Edits to a minibinder against a Streptosporangiaceae glycosyltransferase

The binder covered a surface of helices and neighbouring loops on an LPS biosynthesis-related glycosyltransferase from Streptosporangiaceae. This patch mixed hydrophobic side chains with charged residues and exposed backbone. All structures and outcomes described here were computed, and none was tested experimentally.

Target sequence: MTGLFVGGVEHIAVLQPGALADLLLALPGIEALKHAYPAATITVLGRDWHVPFLRGRPGPVDDVIALPPISGVSSAACGFSAPADLVGELRGRRFDIAVRMSGGGGGCDSFVRGLGAALTAGPCAPGFVRLDRWIPYVDHQHETLRSLEVAGLLGAAVVEIEPRIAVVKNDWAELNRRAGRLPKGLVAVNPGAADHRRRWPLERFAEVADRLGRPVVVTGTGPERETVERMTSAMKRPAMVVVDELSLGGMAALYAACDLLISGEGDPRHLAAATGTPTVGIYWCADMLRRGPLTRGHHRPLISWTARSPEPDGEAGPGSWVDDVTVDDVLEQAEDLLR

Starting sequence of the 94-residue binder: MKIEFDVEIYPEYDLVALEITILEEDGKPLSKEKAKKVNKILAEIIEETIKEYNAKPKGPVVFGYDLVILDLIIDLDEFIEFLKSFIEKIEEKL

Modelled complex:
């Protein structure tokens, strides 16, 4: 391990262009780097949303640079070229180390190599160009563990396996301005999903929310407004609704003020967990393997072990991979955590 | 002006990782203005040579002033001719 440590490191770049969950899953790896190189400045090369979320927030990330959309780097969409001069300007930062903690390579690694750091590290799948230090990319490896393996390529020991973020004064101030005094015992429910195959039936979310015996806030993103409205329309009891009304920091404060979050796999669960709020998560087994909680005391996964194709069922259309998780399963775990 | 090539070959994938370093004759970095002009000319040369040899970029070409990253899917026999043609175009235009 000492042979992997790099001397004289003052500046580390971490390429992290993904969604909120991707950042949070990588935080233990970034924390390991900060602990191994405490004098170094760690700069996240991320997207526009990373800037207001990370600036001024205690943690391992010292600086953030927002990348424009760049196909294969900061965007999955085709047709976005890096602005002229972007990489040349970034080389002026004189990074000593540049890392990518997720994915199997490709356009991201050309970008990382172009930064001109003295040393580069990250995973590599077959058929892609390797960074200076690399591990094989393995499908269905947990993303946090992958980030820790990459940090280990630089001699960094594991410090923490669970993502943590501080909820800061400005987050609480935003929450107070928007929501005022929240009820005691508030439980958050987020019915959103990445796609329909991962969405637990809205009627079941509604039934859980009705049967909890707690005040409930239903949360979602702007695009999820109809989903949230359909869930609340199926409820018999009133709920607060927060859709596209808080920043990510404000949402962190909201979840930190809740006793529990109930959701599927996605950004809300990762955010709530990172604030220390207990969660009940509804997972397709493959998502659990890659993105689920590593410890289960406060973060209870309910796992569908469906191995079936995402093929649509007959007349009813495409099925959900998480339909075998029942309302009683969720309530049992929620009530246990709420005791 | 000095132009240096670092070539790494992955034969089982027909993959060539080509890194191009561009410096003044004395080894000092180019000015930003000069580097931008050189990068633009290199982009044109890269595009021409890729088409000429039916090569396929393995991701975006990265232009970092003093460093250009060009990864290619190309037959090794064709890469030798690619590189020869590429160098000739550089000598003509730079």
């Amino acid at each position: 391990m000492t042979g992997l440590f790099v001397g004289g490191v003052e500046h580390i770049a971490v390429l992290q262009p993904g969604a909120l969950a991707d950042l949070l899953l990588a935080l233990p790896g970034i924390e390991a780097l900060k602990h191994a190189y405490p004098a170094a400045t760690i700069t996240v090369l991320g997207r526009d949303w990373h800037v207001p979320f990370l600036r001024g927030r205690p943690g391992p990330v010292d600086d953030v640079i927002a990348l424009p959309p760049i196909s294969g780097v900061s965007s999955a969409a085709c047709g976005f070229s890096a602005p002229a001069d972007l990489v040349g300007e970034l080389r002026g930062r004189r990074f000593d180390i540049a890392v990518r903690m997720s994915g199997g390579g490709g356009g991201c690694d050309s970008f990382v190599r172009g930064l001109g750091a003295a040393l580069t590290a990250g995973p590599c799948a077959p058929g892609f160009v390797r960074l200076d230090r690399w591990i094989p990319y393995v499908d269905h490896q947990h993303e946090t563990l992958r980030s820790l393996e990459v940090a280990g390529l630089l001699g960094a020991a594991v410090v923490e396996i669970e993502p943590r973020i501080a909820v800061v004064k400005n987050d609480w101030a935003e929450l107070n301005r928007r929501a005022g005094r929240l009820p005691k015992g508030l439980v958050a429910v987020n019915p959103g999903a990445a796609d329909h195959r991962r969405r637990w039936p809205l009627e079941r979310f509604a039934e859980v929310a009705d049967r909890l015996g707690r005040p409930v806030v239903v949360t979602g993103t702007g695009p999820e407004r109809e989903t949230v409205e359909r869930m609340t329309s199926a409820m018999k009891r009133p709920a607060m609704v927060v859709v596209d009304e808080l920043s990510l920091g404000g949402m962190a404060a909201l979840y930190a003020a809740c006793d529990l979050l109930i959701s599927g796999e996605g950004d809300p669960r990762h955010l709530a967990a990172a604030t220390g709020t207990p969660t009940v998560g509804i997972y397709w087994c493959a998502d659990m393997l890659r993105r689920g909680p590593l410890t289960r005391g406060h973060h209870r996964p309910l796992i569908s072990w469906t191995a079936r194709s995402p093929e649509p069922d007959g007349e009813a259309g495409p099925g959900s991979w998480v339909d075998d998780v029942t309302v009683d399963d969720v309530l049992e775990q929620a009530e246990d955590l709420l005791r | 002006m000095k132009i240096e090539f670092d070539v790494e070959i992955y034969p089982e994938y027909d993959l060539v990782a080509l890194e191009i370093t561009i410096l003044e004759e004395d080894g000092k970095p180019l000015s930003k203005e000069k580097a931008k002009k050189v990068n633009k000319i290199l982009a044109e040369i890269i595009e021409e040579t890729i088409k000429e040899y039916n090569a396929k970029p393995k991701g975006p070409v990265v232009f970092g002033y003093d460093l250009v990253i060009l990864d290619l899917i190309i037959d090794l026999d064709e890469f030798i001719e690619f590189l020869k043609s590429f160098i000739e175009k550089i000598e003509e235009k730079l």

Each mutant was made from, and compared with, the best design up to that point, called the template. Edited positions always belong to the binder.

Lys36Tyr replaced a lysine in the first helix that formed a salt bridge with target Asp85. The edit appeared to impair predicted binding severely, and the binder could no longer be placed reliably. Lost charge pairing or the bulk of the ring may have been responsible.

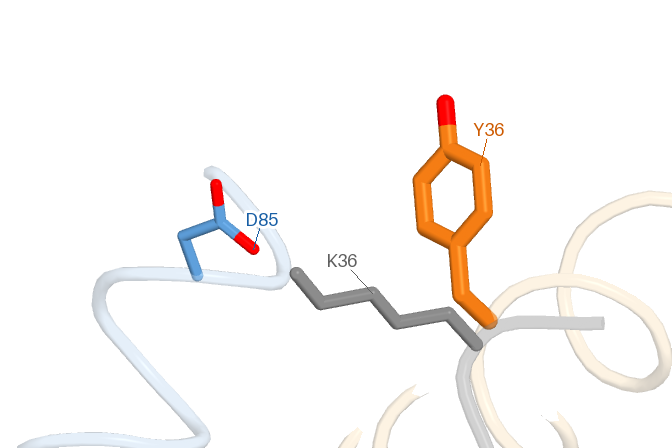
Lys36Tyr beside target Asp85, with the old side chain in gray, the new one in orange and the target residue in blue. Only one of the repeated predictions is pictured each time, with dashes for its possible hydrogen bonds; some don't hold up in repeat predictions, and the text doesn't count them.

Asn39His + Leu67Phe changed a first-helix residue with no stable target contact and a third-strand leucine that lay against target Arg91 and Gly114. Predicted affinity turned out much higher, and this mutant became the template. Phe67 rested on target Val87 and Arg91, while His39 had no consistent partner. Binder Pro60 gained contact with target Cys108, and losses elsewhere included the salt bridge from binder Lys36. The broader ring probably covered the valine and the nonpolar stem of the arginine better, although neither edit was tested alone.

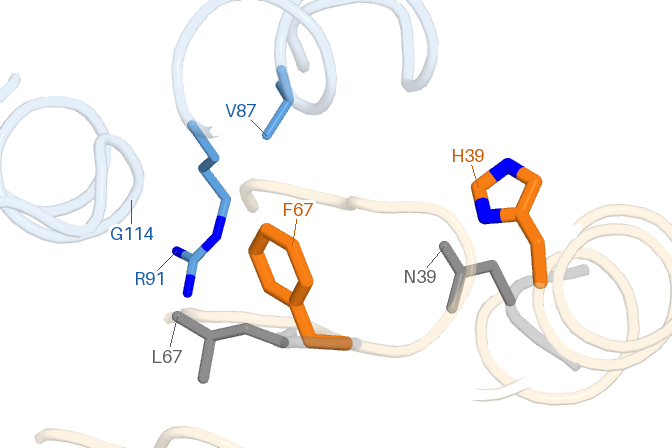
Asn39His + Leu67Phe with target Val87, Arg91 and Gly114, the old binder superimposed on the new pose.

Ala17Phe + Lys58Leu altered a second-strand alanine touching target Val129 and a loop lysine that lay along target Phe128 and hydrogen-bonded to the Gly127 backbone. The variant was predicted to leave the binder far less able to bind, and no dependable pose emerged. Phenylalanine may have been too large for the alanine's space, and a leucine side chain cannot donate a hydrogen bond.

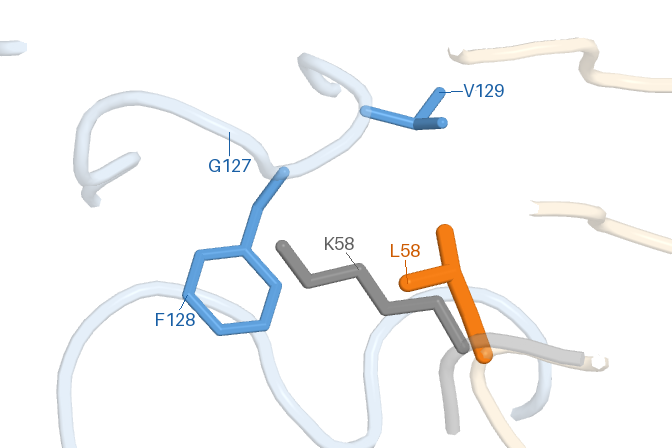
Lys58Leu superimposed on the template's pose, with target Gly127, Phe128 and Val129.

Glu12Gln + Tyr65Thr changed two loop residues. The glutamate had no regular partner, whereas the tyrosine covered target Ala84 and Asp85 and hydrogen-bonded to the latter. The pair appeared to weaken modelled binding greatly, leaving the binder's position uncertain. Threonine was probably too short to replace the ring, though the charge change could also have mattered.

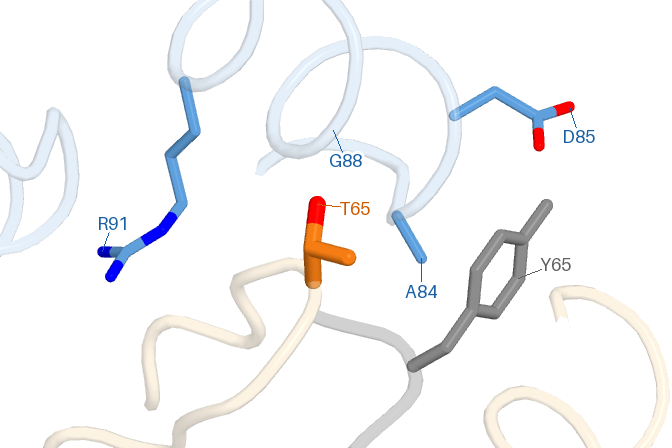
Tyr65Thr superimposed on the template's pose, with target Ala84, Asp85, Gly88 and Arg91.

In Tyr13Arg + Pro60Asp, the original loop tyrosine lay on target Pro126 and Gly127. The proline, in another loop, touched target Cys108 and hydrogen-bonded through its backbone to target Ser110. Computed affinity turned out far lower, with no reliable arrangement of the complex. Removing a flat packing surface or loosening the proline's loop could each explain this.

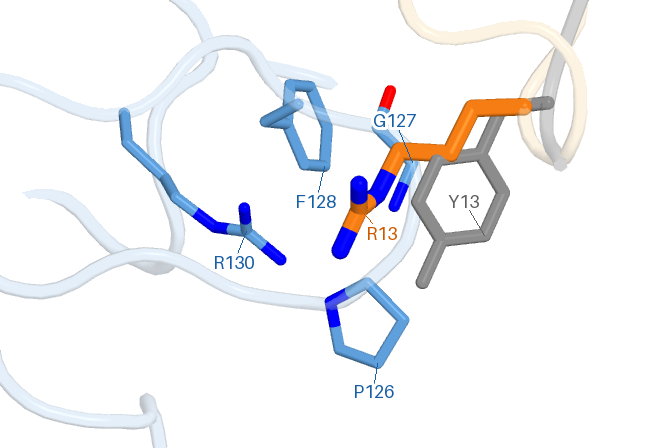
Tyr13Arg superimposed on the template's pose, with target Pro126, Gly127, Phe128 and Arg130.

Val62Ile lengthened a loop residue seated against target Val87, Ser110 and Phe111. The variant was expected to leave the binder better able to bind, and it was carried forward as the template. Ile62 kept the same partners, so its extra carbon probably filled this largely hydrophobic site more fully while preserving the branched shape.

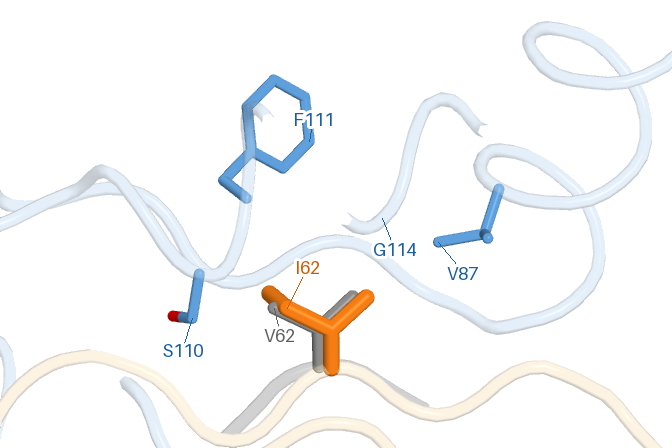
Val62Ile with target Val87, Ser110, Phe111 and Gly114.

Phe63Tyr + Tyr65Ser edited a loop phenylalanine that grazed target Ala82, Pro83, Ala84 and Val87, along with the tyrosine on target Ala84 and Asp85. The combination appeared to impair predicted binding sharply, and its contacts could not be assigned. Both mutants with a small polar residue at position 65 had now fared badly, suggesting a need for the ring, although each carried a second edit.

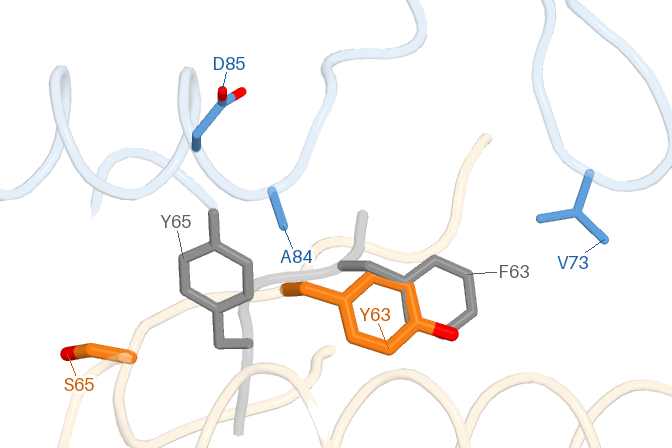
Phe63Tyr + Tyr65Ser superimposed on the template's pose, with target Val73, Ala84 and Asp85.

Phe63Val changed that same lightly engaged phenylalanine alone. Predicted affinity was essentially unchanged, and the template was retained. Val63 met target Phe80, binder Pro60 reached target Gly72, and binder Val61 formed a backbone hydrogen bond with target Gly79, while binder Ile62 lost target Ser110. The loop seemed to exchange contacts without net benefit.

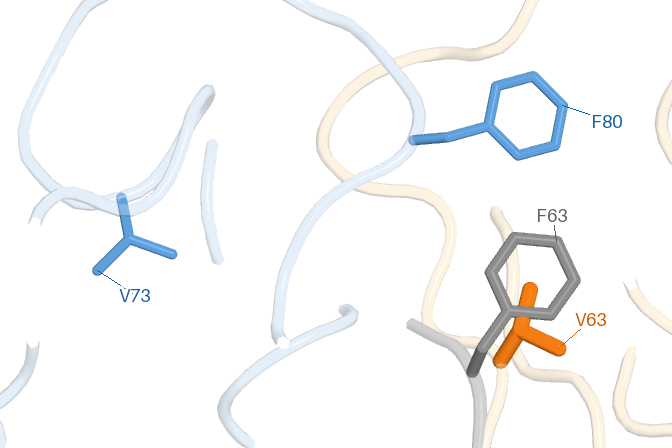
Phe63Val with target Val73 and Phe80.

Tyr10Trp + His39Gln replaced a first-strand tyrosine that packed against target Val129 and Arg130 and hydrogen-bonded to the Arg130 backbone, plus a histidine that now skimmed target Ala84. The variant was predicted to be much less able to bind. Trp10 kept the packing but lost the hydrogen bond, and Gln39 stayed marginal. The missing hydroxyl was a plausible cause, but an effect at position 39 could not be excluded.

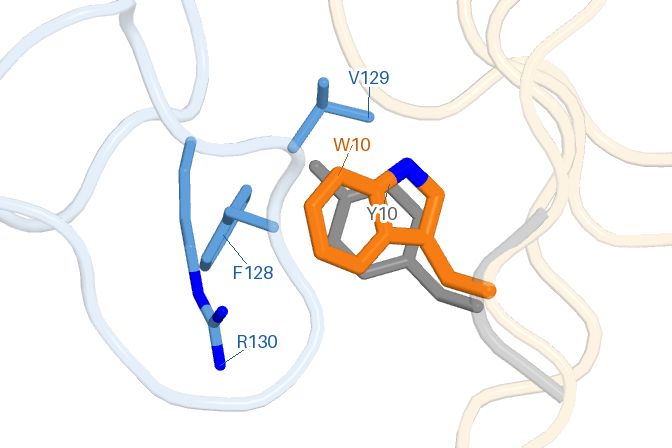
Tyr10Trp with target Phe128, Val129 and Arg130.

Ile20Met changed a second-strand residue with no lasting target contact. It appeared to reduce modelled binding. Met20 also stayed off the target, while binder Ile69 gained target Arg113 and binder Pro60 lost target Cys108. The effect was probably indirect, since flexible methionine may support a strand less well than isoleucine.

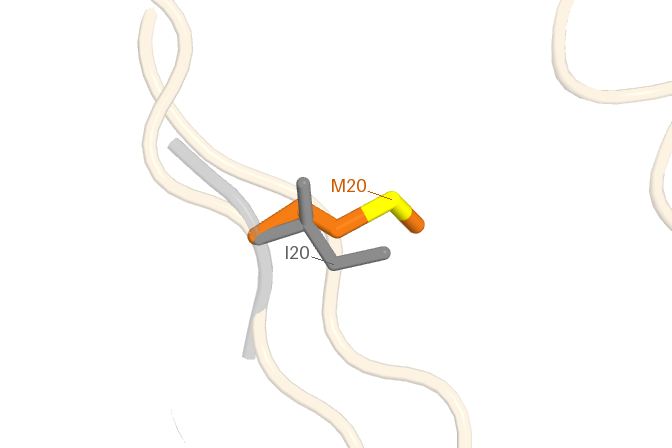
Ile20Met, with no target residue near enough to be drawn.

Lys58Asn + Phe67Leu shortened the lysine on target Gly127 and Phe128 and reverted the phenylalanine on target Val87 and Arg91. Computed affinity turned out lower. Asn58 kept the hydrogen bond to Gly127 but no longer lay on Phe128, and Leu67 retained only Arg91. The salt bridge from binder Lys36 returned, among other starting contacts, and binder Pro60 left target Cys108. Reduced nonpolar packing at either edited site may have outweighed what was regained.

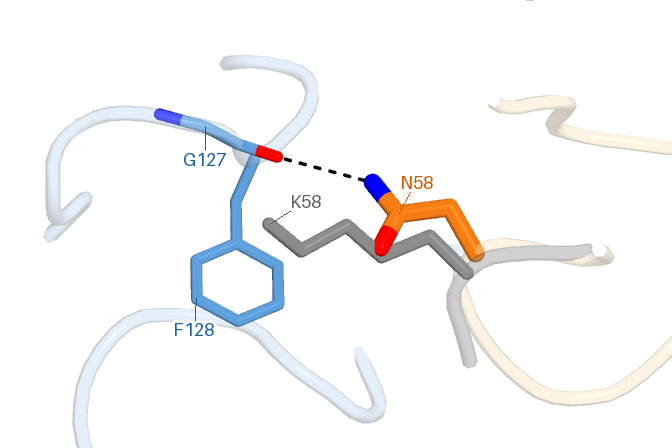
Lys58Asn with target Gly127 and Phe128.

Val61Tyr + Ile62Pro changed adjacent loop residues, the first brushing target Ser81 and the second seated on target Val87, Ser110 and Phe111. The variant was expected to leave the binder far less able to bind, and it gave no trustworthy pose. Proline may have distorted the loop and removed the isoleucine's packing, or the tyrosine may have crowded the interface.

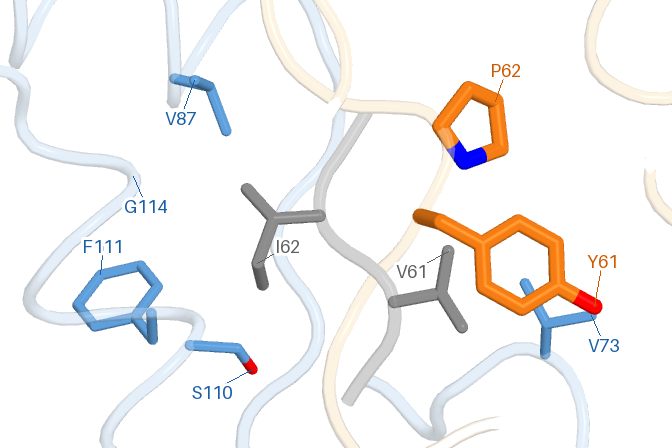
Val61Tyr + Ile62Pro superimposed on the template's pose, with target Val73, Val87, Ser110, Phe111 and Gly114.

Tyr13Trp + Ile69Tyr enlarged the tyrosine on target Pro126 and Gly127 and a third-strand isoleucine in light contact with target Arg91, Ser110, Arg113 and Gly114. The edits appeared to impair predicted binding heavily, and the binder's placement was unresolved. Either larger side chain might have kept the surfaces apart.

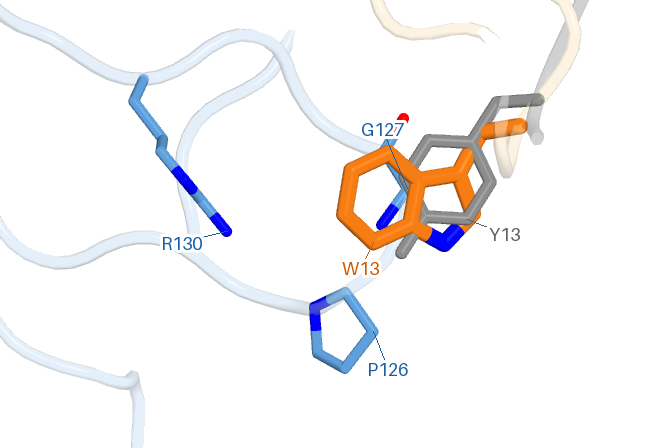
Tyr13Trp with target Pro126, Gly127 and Arg130.

Ala17Lys + Ile62Val replaced the alanine against target Val129 and reverted the isoleucine on target Val87, Ser110 and Phe111. Predicted affinity turned out much lower, with no credible pose. Valine at position 62 had earlier been compatible with a defined interface, so much of the loss probably came from placing a long, charged lysine against a hydrophobic partner.

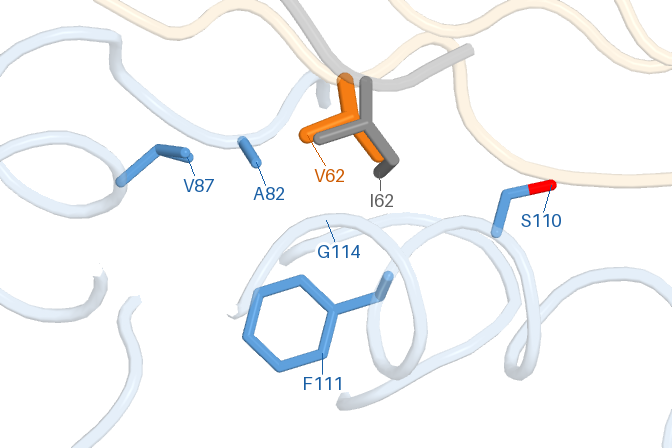
Ile62Val superimposed on the template's pose, with target Ala82, Val87, Ser110, Phe111 and Gly114.

Val16Ala trimmed a second-strand residue that had no persistent target partner. The variant was computed to be less able to bind. Ala16 likewise had none, and the only change, binder Ile69 meeting target Arg113, did not explain the decline. The smaller residue may have supported the binder's fold less well.

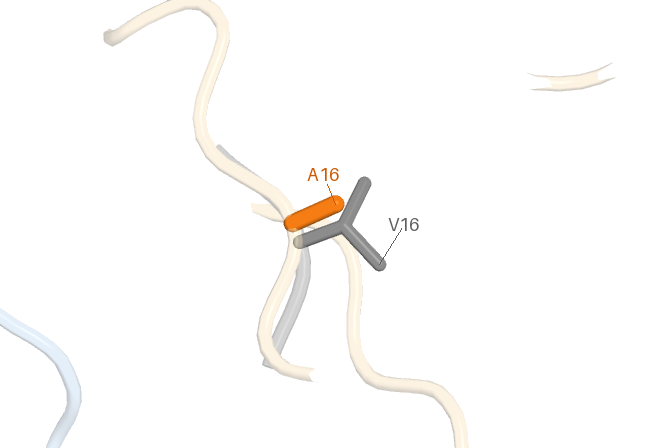
Val16Ala, with no target residue near enough to be drawn.

Phe86Leu changed a second-helix residue without sustained target contact. It appeared to have essentially no effect on predicted binding and was not kept. Leu86 remained off the interface, while binder Pro60 and Ile69 picked up target Gly72 and Arg113, respectively. Leucine presumably served as an adequate hydrophobic substitute.

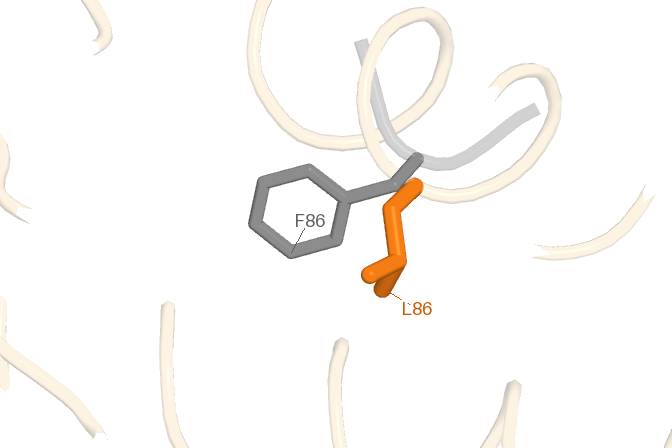
Phe86Leu, with no target residue near enough to be drawn.

The best design overall carried Asn39His + Val62Ile + Leu67Phe. It was predicted to bind far better than the starting binder, and its interface was modelled with confidence.

Final sequence: MKIEFDVEIYPEYDLVALEITILEEDGKPLSKEKAKKVHKILAEIIEETIKEYNAKPKGPVIFGYDFVILDLIIDLDEFIEFLKSFIEKIEEKL

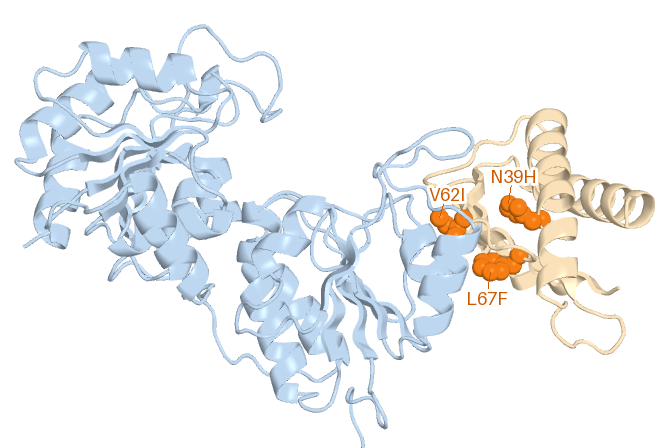
The final complex, with the target in pale blue, the binder in pale orange and the side chains changed by Asn39His, Val62Ile and Leu67Phe as orange spheres.

Taken together, the predictions favored hydrophobic packing around target Val87. This came from isoleucine at binder position 62, the only gain traced to a single edit, and phenylalanine at 67, introduced together with His39. Nearby, binder Tyr65 covered target Ala84 and Asp85, and binder Pro60 met target Cys108 and Ser110. Along the target loop from Pro126 to Arg130, the favored binder offered tyrosines at 10 and 13, a small residue at 17, and a lysine at 58 able both to pack and to hydrogen-bond, although these preferences rested on paired edits. Binder Leu15 on that loop and the salt bridge from binder Asp71 to target Arg113 were never varied.

Valine at binder position 63 and leucine at 86 were tolerated. The predictions disfavored tyrosine at 36, alanine at 16 and methionine at 20, and, less certainly, large residues at 17 or 69, proline at 62 and small polar residues at 65.